An arginine on a helix, with a greasy stem and a positively charged tip, is the most distinctive residue of this site on a protein tyrosine phosphatase from Rhizobium radiobacter. The binder is a 70-residue, three-helix miniprotein. All structures and effects on binding here are a model's estimates, not measurements.

Target sequence: MQNGIYRVLFLSRRNSARSVMAEAILNKIGKGRFEAVSAAVDPAPVIEPTVLELLRAADYPIENITPRHFGAFAEAGAADLDFVFTLSDTAAGETLPEWPGLPITSHWRCPDPLLVEGETWERKQAFTQVLTGLERRLNIFISLPFTSLDRMSLQNQIRSLGEGQEA

Starting binder: SDGMTSAEANALLKRLLEQAKELQEEDPDPESPFSQRVASLQVQMLMADEAGFRRYLREYRDLVEAQRAQ

The two are predicted to dock like this:
């Protein structure tokens, strides 16, 4: 934790939808307590236009988000991380570096909205459902009593937040 | 359903989460019955489908309101 702010890295396969949403949500709802960044195993060239549309409509900050490889956050001199969340099975299965700061890590499996086929409204609904789920999980995450939990208890509660999507 | 839109349900969740956090900061015992029930309901809300989410959200509201009334 740097300057009293928790630093959080969200990882997904492409860094074009799920991890972008998570970064934007946390930077808004956690402002003053959390700083979020995101990255990918295999970065896309751009953020999905539907994601940008939804985030703008909900007034989430998007100005500083760009797809990038996770290696950027493990380079020599990189800032310490407090938490690392993998949002895709691809990211969870990747050989990942030791992160600066020895963060708590957890897998928060998140459905890939890009895999949903159908009419335009059905595909947009898939992105909205992912956004709503991330909002709920992240609102609960920031409400955890970080100052009164020991590290093991905190890690267990964070792991439990990830399990909601596995059933 | 319970007559709430998804936006209304999310707004209720956000309000209750903040209230629960304030109560936990006033009595920061993670082993208290209140804190244990809060953590359990938070997980249950995430594990449930939308209908289950709304049922657990109402239980969460009842828990927080009862604690605030003490």
């Amino acid at each position: 934790m740097q300057n009293g702010i928790y630093r959080v890295l969200f990882l997904s396969r492409r860094n074009s939808a799920r991890s972008v949403m998570a970064e934007a949500i946390l930077n808004k709802i956690g402002k003053g307590r959390f700083e979020a960044v995101s990255a990918a195993v295999d970065p896309a060239p751009v953020i999905e236009p539907t994601v940008l549309e939804l985030l703008r409509a909900a007034d989430y900050p998007i100005e500083n988000i760009t797809p990038r490889h996770f290696g950027a956050f493990a380079e020599a001199g990189a800032a310490d991380l407090d938490f690392v969340f993998t949002l895709s099975d691809t990211a969870a299965g990747e050989t990942l570096p030791e992160w600066p700061g020895l963060p708590i890590t957890s897998h928060w499996r998140c459905p890939d909205p890009l895999l949903v086929e159908g009419e335009t409204w059905e595909r947009k609904q898939a992105f909205t459902q992912v956004l709503t789920g991330l909002e709920r999980r992240l609102n609960i995450f920031i409400s955890l009593p970080f100052t009164s939990l020991d590290r093991m208890s905190l890690q267990n509660q964070i792991r439990s937040l990830g399990e909601g999507q596995e059933a | 359903s319970d007559g709430m839109t998804s936006a209304e349900a999310n707004a209720l969740l956000k309000r209750l989460l903040e209230q629960a956090k304030e109560l936990q900061e006033e009595d920061p015992d993670p082993e208290s019955p209140f804190s244990q029930r809060v953590a359990s309901l938070q997980v249950q809300m995430l594990m449930a489908d939308e209908a289950g989410f709304r049922r657990y959200l109402r239980e969460y509201r009842d828990l927080v309101e009862a604690q605030r009334a003490q």

The arginine is target R136, initially met by binder N10, L13, L46, E50 and F53. Nearby, binder L17, Q42 and L46 rest against target I140. Each variant is made from and compared with the template, the best design so far. Substitutions always refer to the binder.

With S6P, the binder is predicted to perform like the template. In helix 1, S6 only grazes target R136 and proline makes no lasting contact, so little is at stake. The substitution is not kept.

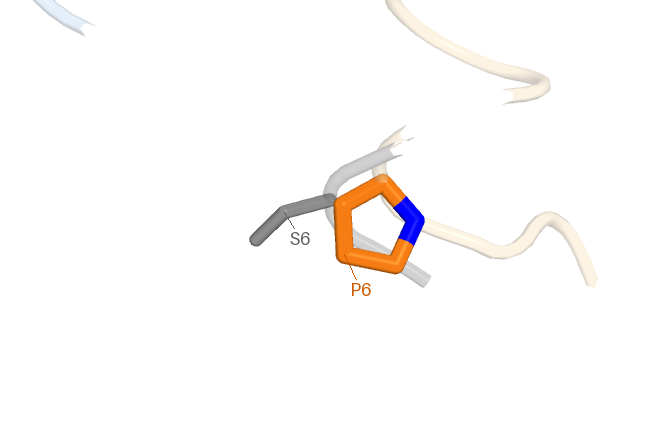
S6P, with no target residue near enough to draw; close-ups show old side chains in gray, new ones in orange and target residues in blue. Only one of the repeated predictions is pictured each time, with dashes for its possible hydrogen bonds; some don't hold up in repeat predictions, and the text doesn't count them.

Computationally, L17I/L46V/E50Q/F53I binds far less well than the template, and no reliable pose emerges. Binder L17 and L46 had covered target I140, while E50 formed a salt bridge with target R136 and F53 lay against it. Branched replacements may fit poorly and glutamine lacks the charge, but these effects cannot be separated.

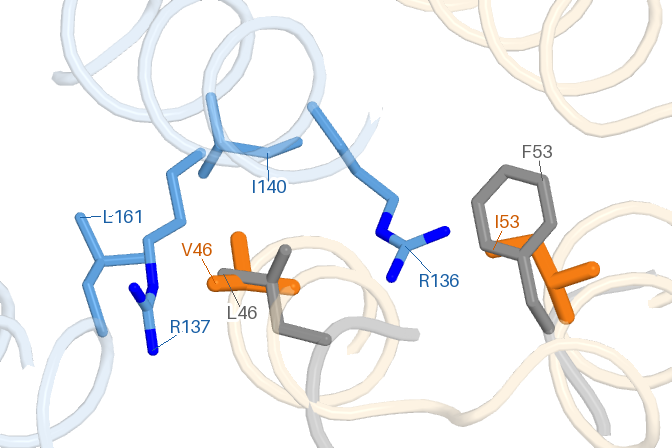
L46V and F53I with target R136, R137, I140 and L161.

The P30S/F53E variant's predicted affinity sinks far below the template's, and its placement is uncertain. The loop proline had touched target L149. Glutamate at 53 might seem to suit target R136, but it removes an aromatic surface that probably supports both the arginine's stem and the binder's core. Either substitution could be responsible.

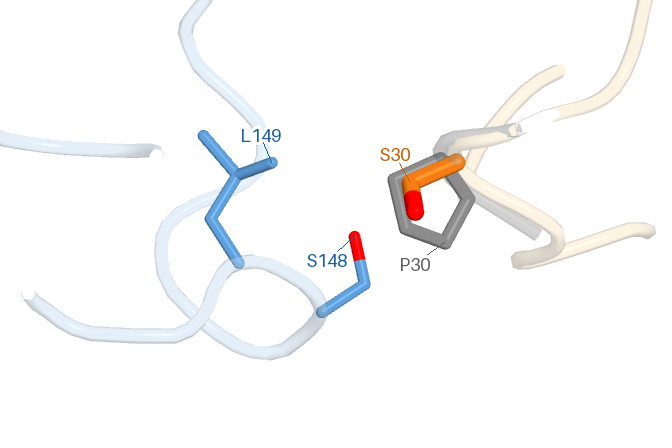
P30S, overlaid on the earlier design's pose, with target S148 and L149.

In terms of modelled binding, S6P/K14R/L23A/V43L is a large improvement and becomes the template. In helix 2, V43 had met target S160; in a shifted pose, leucine nestles against target L144, Q157 and L161. Binder R14 lies against target N139 as lysine did, P6 skims target T132, and A23 makes no steady contact.

The shift brings binder L13 onto target I140 and binder M47 onto target L161, with a backbone hydrogen bond from M47 to target Q165. It also separates binder K21 from the like-charged target R33, while binder L17 leaves I140 and N10 loses its hydrogen bond to R136. Leucine's longer reach into a hydrophobic patch is a plausible cause of the gain, though it is not isolated.

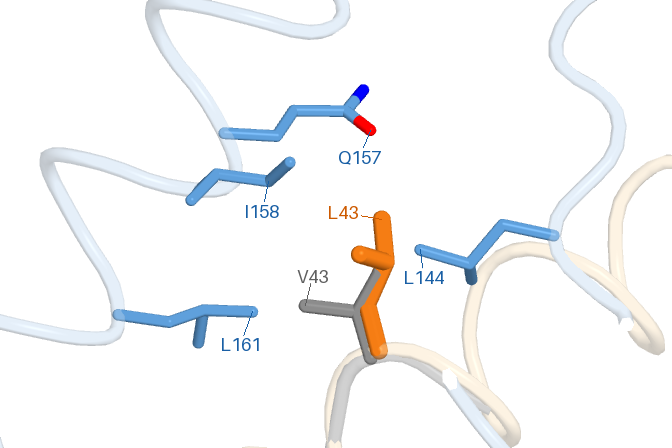
V43L, with the old binder overlaid on the new pose, beside target L144, Q157, I158 and L161.

In this model, A51E/D62E appears to leave the binder better at binding, and both substitutions are carried forward. Neither helix 3 position engages the target before or after, and the bond from binder M47 to target Q165 disappears. The contacts do not explain the gain.

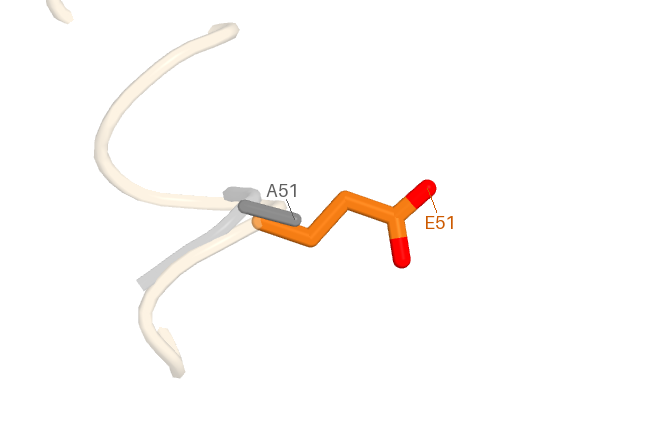
A51E, with no target residue near enough to draw.

With L43K/M45I/A48W/E50Q, the binder is predicted to underperform the template badly and finds no dependable pose. Lysine puts a charge where leucine lay against target L144, L154 and Q157, and glutamine gives up the salt bridge to target R136. Binder M45 and A48 had only brushed the target, and tryptophan may be too bulky for the loop at 48. Any of these could contribute.

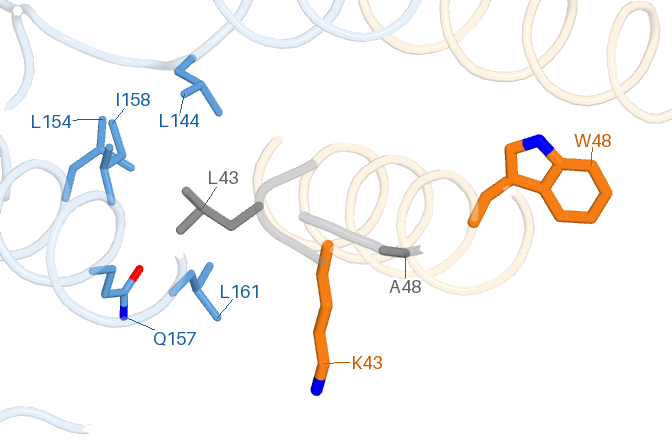
L43K and A48W, overlaid on the earlier design's pose, with target L144, L154, Q157, I158 and L161.

Computationally, Q42L binds more favorably than the template and replaces it. This helix 2 glutamine, which hydrogen-bonded to target S143 in the starting pose, had been left only grazing target I140, S143, L144 and P145. Leucine settles against I140, S143 and L144, although binder L13 loses contact with target R136. The gain belongs to this substitution alone, probably because a nonpolar side chain better suits the largely hydrophobic surface.

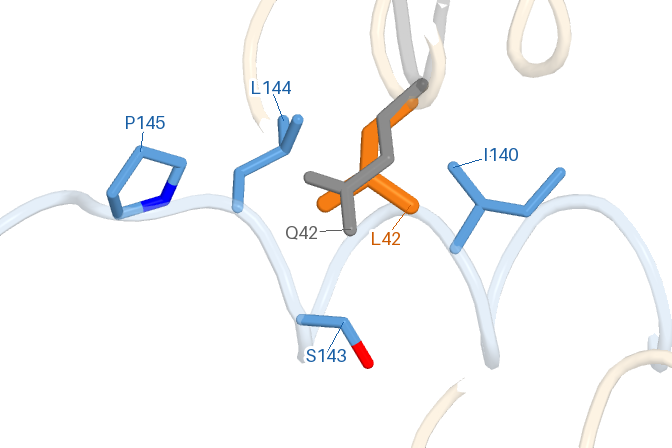
Q42L with target I140, S143, L144 and P145.

The R14S/E50Q variant's affinity is expected to fall below the template's. Serine no longer reaches target N139, and the salt bridge from position 50 to target R136 becomes a hydrogen bond. The bond from binder N10 to R136, present again in the template, is also lost. Relief of a like-charge approach between binder R54 and R136 apparently does not compensate.

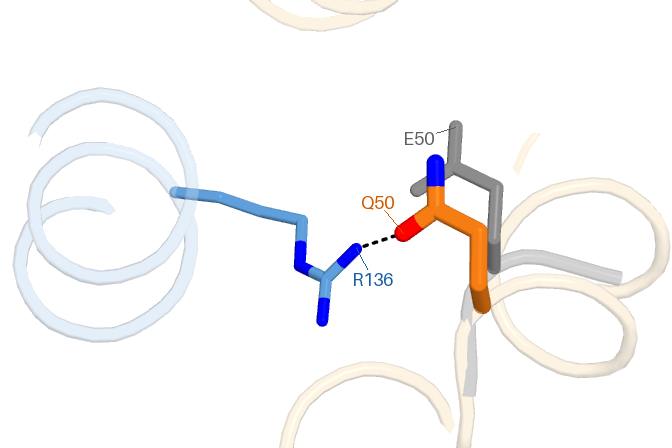
E50Q with target R136.

For predicted binding, L13M is neither a gain nor a loss, and leucine stays. Methionine keeps this helix 1 position's contact with target I140 and extends to target R136 and N139, while binder F53 also reaches I140. More contact brings no clear benefit, perhaps because ordering a flexible side chain has a cost.

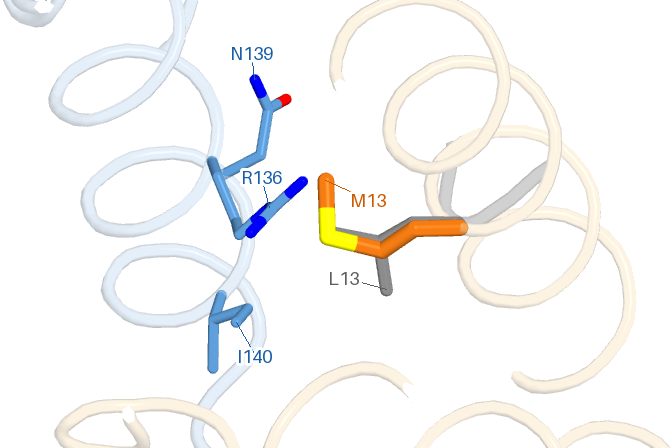
L13M with target R136, N139 and I140.

In this model, A7L/A39W appears to make binding much worse. Binder A7 had skimmed target T132, whereas leucine makes no steady contact. At 39 in helix 2, tryptophan keeps alanine's contact with target P145 and adds target L144 and L149. However, binder L42 leaves target S143 and N10 loses its bond to target R136, suggesting that added bulk unseats the binder.

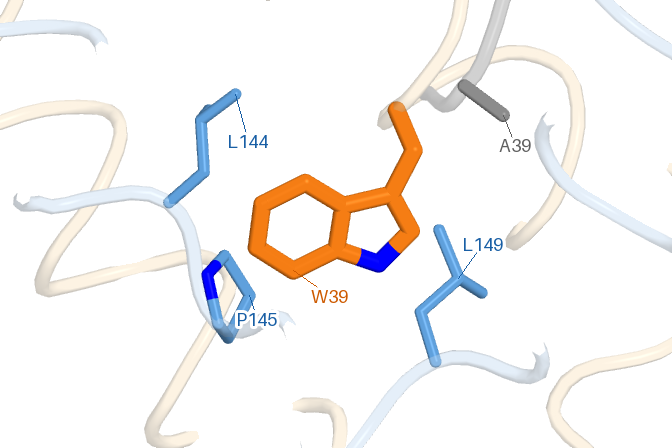
A39W, with the old binder overlaid on the new pose, beside target L144, P145 and L149.

With A9E/N10W/M45Y/F53D, the binder is predicted to trail the template by a wide margin, without a credible pose. Binder N10 had hydrogen-bonded to target R136 and the backbone of target T132, an arrangement tryptophan is unlikely to reproduce. Aspartate at 53 removes the ring beside R136, while A9 and M45 had been peripheral. The individual costs are unknown.

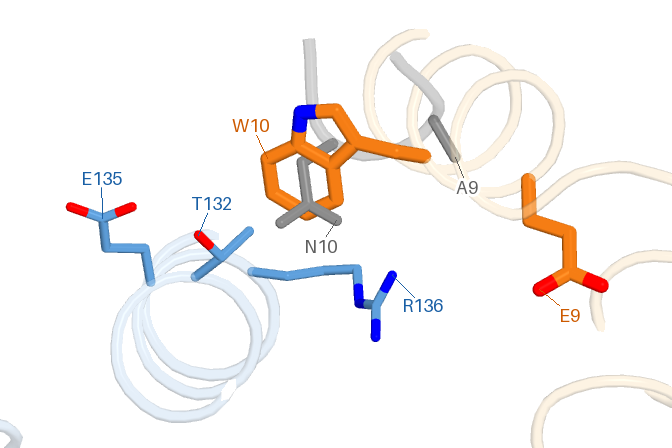
N10W and A9E with target T132, E135 and R136.

Computationally, P6S/L42Q/L43V/Q44S binds much less favorably than the template. The pose shifts, Q42 retains only target I140, and V43 merely brushes target S160, L161 and G164. Binder A39 leaves target P145, and binder K21 again approaches target R33. Position 6 remains marginal and 44 makes no steady contact, so losing the leucines is the likeliest explanation.

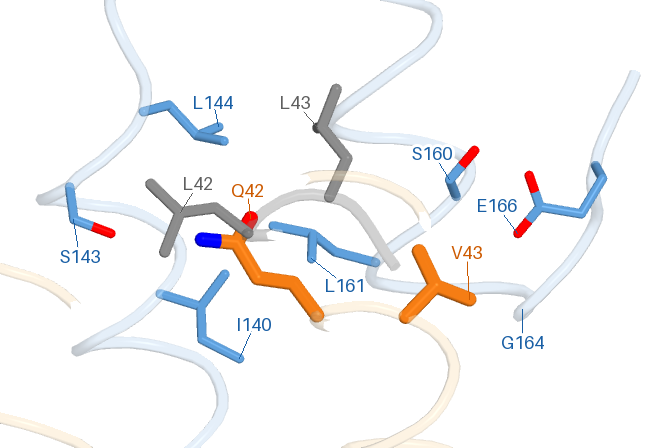
L42Q and L43V with target I140, S143, L144, S160, L161, G164 and E166.

The R14L/L17F/L43F/L46H variant's computed affinity drops far below the template's, and its position on the target is unresolved. Binder R14 and L17 had flanked target N139. Binder L46 had sat among target W108, R137, I140 and F141, its backbone hydrogen-bonded to R137. Polar histidine may suit that pocket poorly, and the phenylalanines may crowd their neighbors.

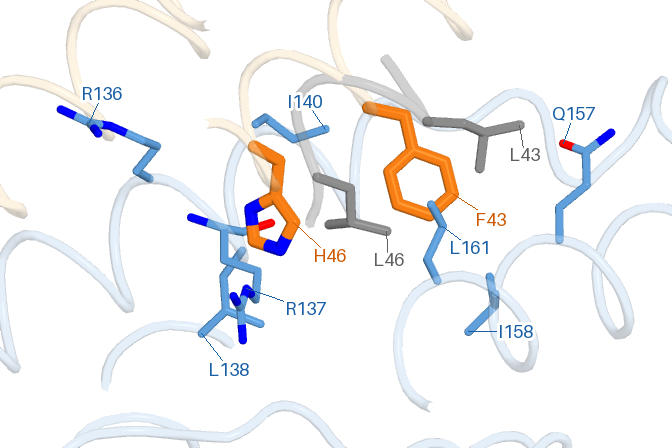
L46H and L43F, overlaid on the earlier design's pose, with target R136, R137, L138, I140, Q157, I158 and L161.

In terms of modelled binding, S40E is level with the template and is not retained. Neither side chain at this helix 2 position holds a target contact, which probably explains the tolerance. Binder P30 loses contact with target S148 at no evident cost.

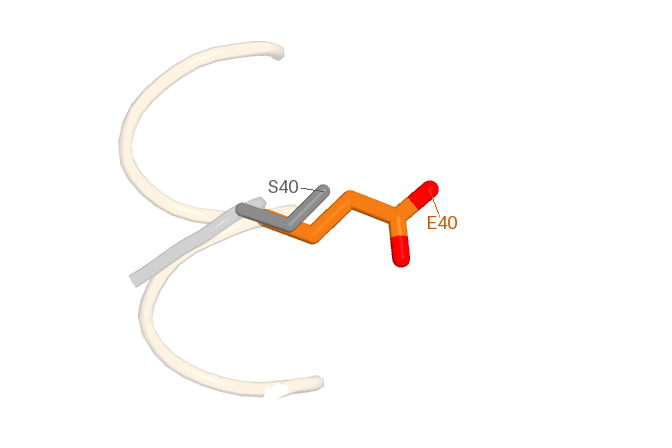
S40E, with no target residue near enough to draw.

In this model, P6M/L17R/L43D/L46M appears to leave binding far weaker, with no trustworthy pose. Charges replace the leucines against target N139 and the target L144/L161 patch, and methionine alters the fit beside target F141, while P6 had been marginal. Burying aspartate at 43 seems especially costly, though it is not tested alone.

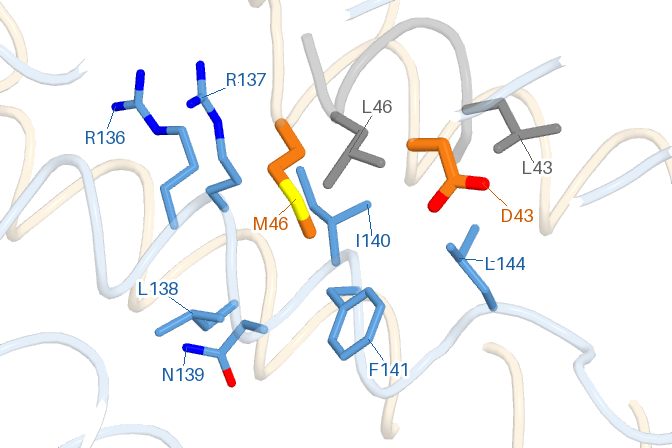
L46M and L43D, overlaid on the earlier design's pose, with target R136, R137, L138, N139, I140, F141 and L144.

With L46V/M47D/E50D/F53L, the binder is predicted to fall well short of the template. Valine touches target R137, I140 and L161 but misses W108 and F141. Aspartate at 47 gives up methionine's contacts with target W108 and L161, gaining a salt bridge to R137 and a hydrogen bond to the backbone of target Q165. Binder L53 still meets target R136, but the shorter D50 loses its salt bridge. The new polar bonds apparently cannot offset these losses.

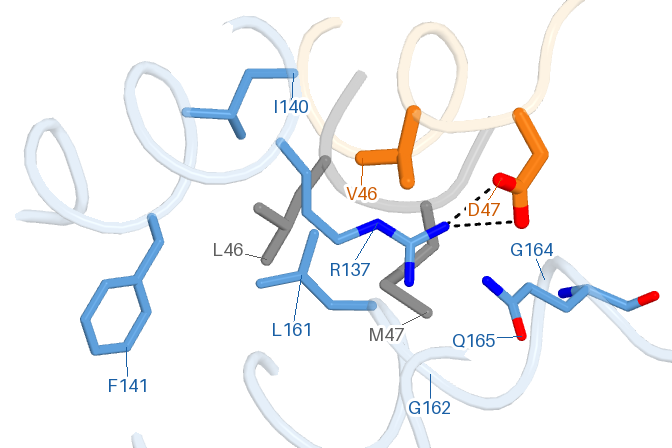
L46V and M47D with target R137, I140, F141, L161, G162, G164 and Q165.

Computationally, P6L/L17T binds far less favorably than the template. Leucine at 6 presses against target T132 and R136, while threonine at 17 trades target N139 for S143. Binder N10 loses its hydrogen bonds to T132 and R136, and binder K21 nears target R33. Either substitution may have displaced helix 1.

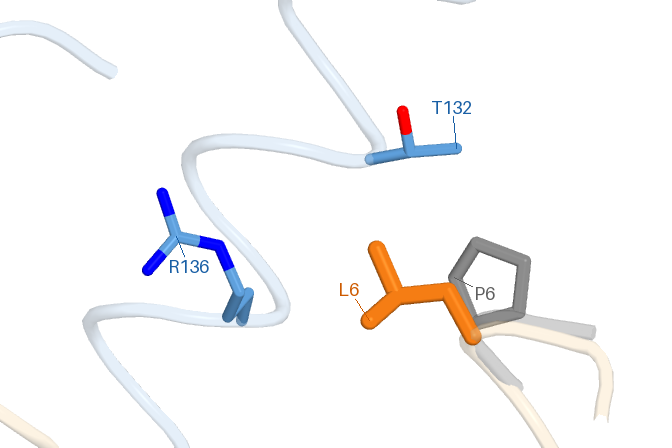
P6L, with the old binder overlaid on the new pose, beside target T132 and R136.

The best design overall carries S6P/K14R/L23A/Q42L/V43L/A51E/D62E. It is predicted to bind far better than the starting binder, with a confidently modelled interface.

Final binder: SDGMTPAEANALLRRLLEQAKEAQEEDPDPESPFSQRVASLLLQMLMADEEGFRRYLREYRELVEAQRAQ

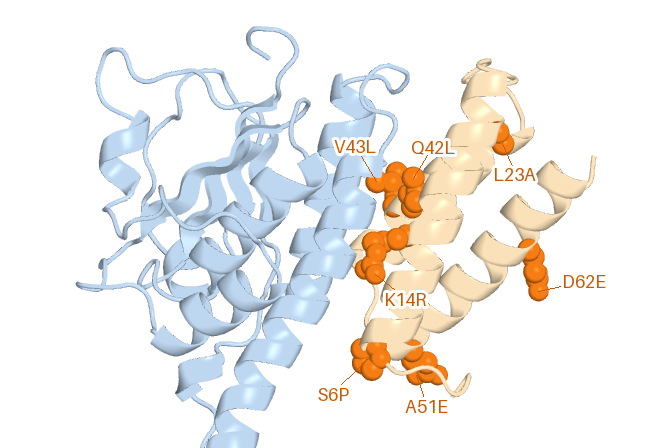
The final complex, with the target in pale blue, the binder in pale orange and side chains that differ from the start as orange spheres.

The predictions favor a hydrophobic face on binder helix 2: leucine at 42 against target I140 and L144, leucine at 43 against target L144 and L161, and L46 and M47 reaching toward target W108. Around target R136, they favor asparagine at binder position 10 for hydrogen bonding, glutamate at 50 for a salt bridge and phenylalanine at 53 for packing. Binder R14 and L17 cover target N139, and leucine or methionine serves at 13.

Only the benefit of leucine at 42 is isolated; most other preferences are inferred from combined substitutions. The predictions argue against charging or shortening the helix 2 hydrophobic residues, adding bulk near target P145, and disturbing the polar partners of R136. Extra contacts do not appear to help when they come at the expense of these interactions.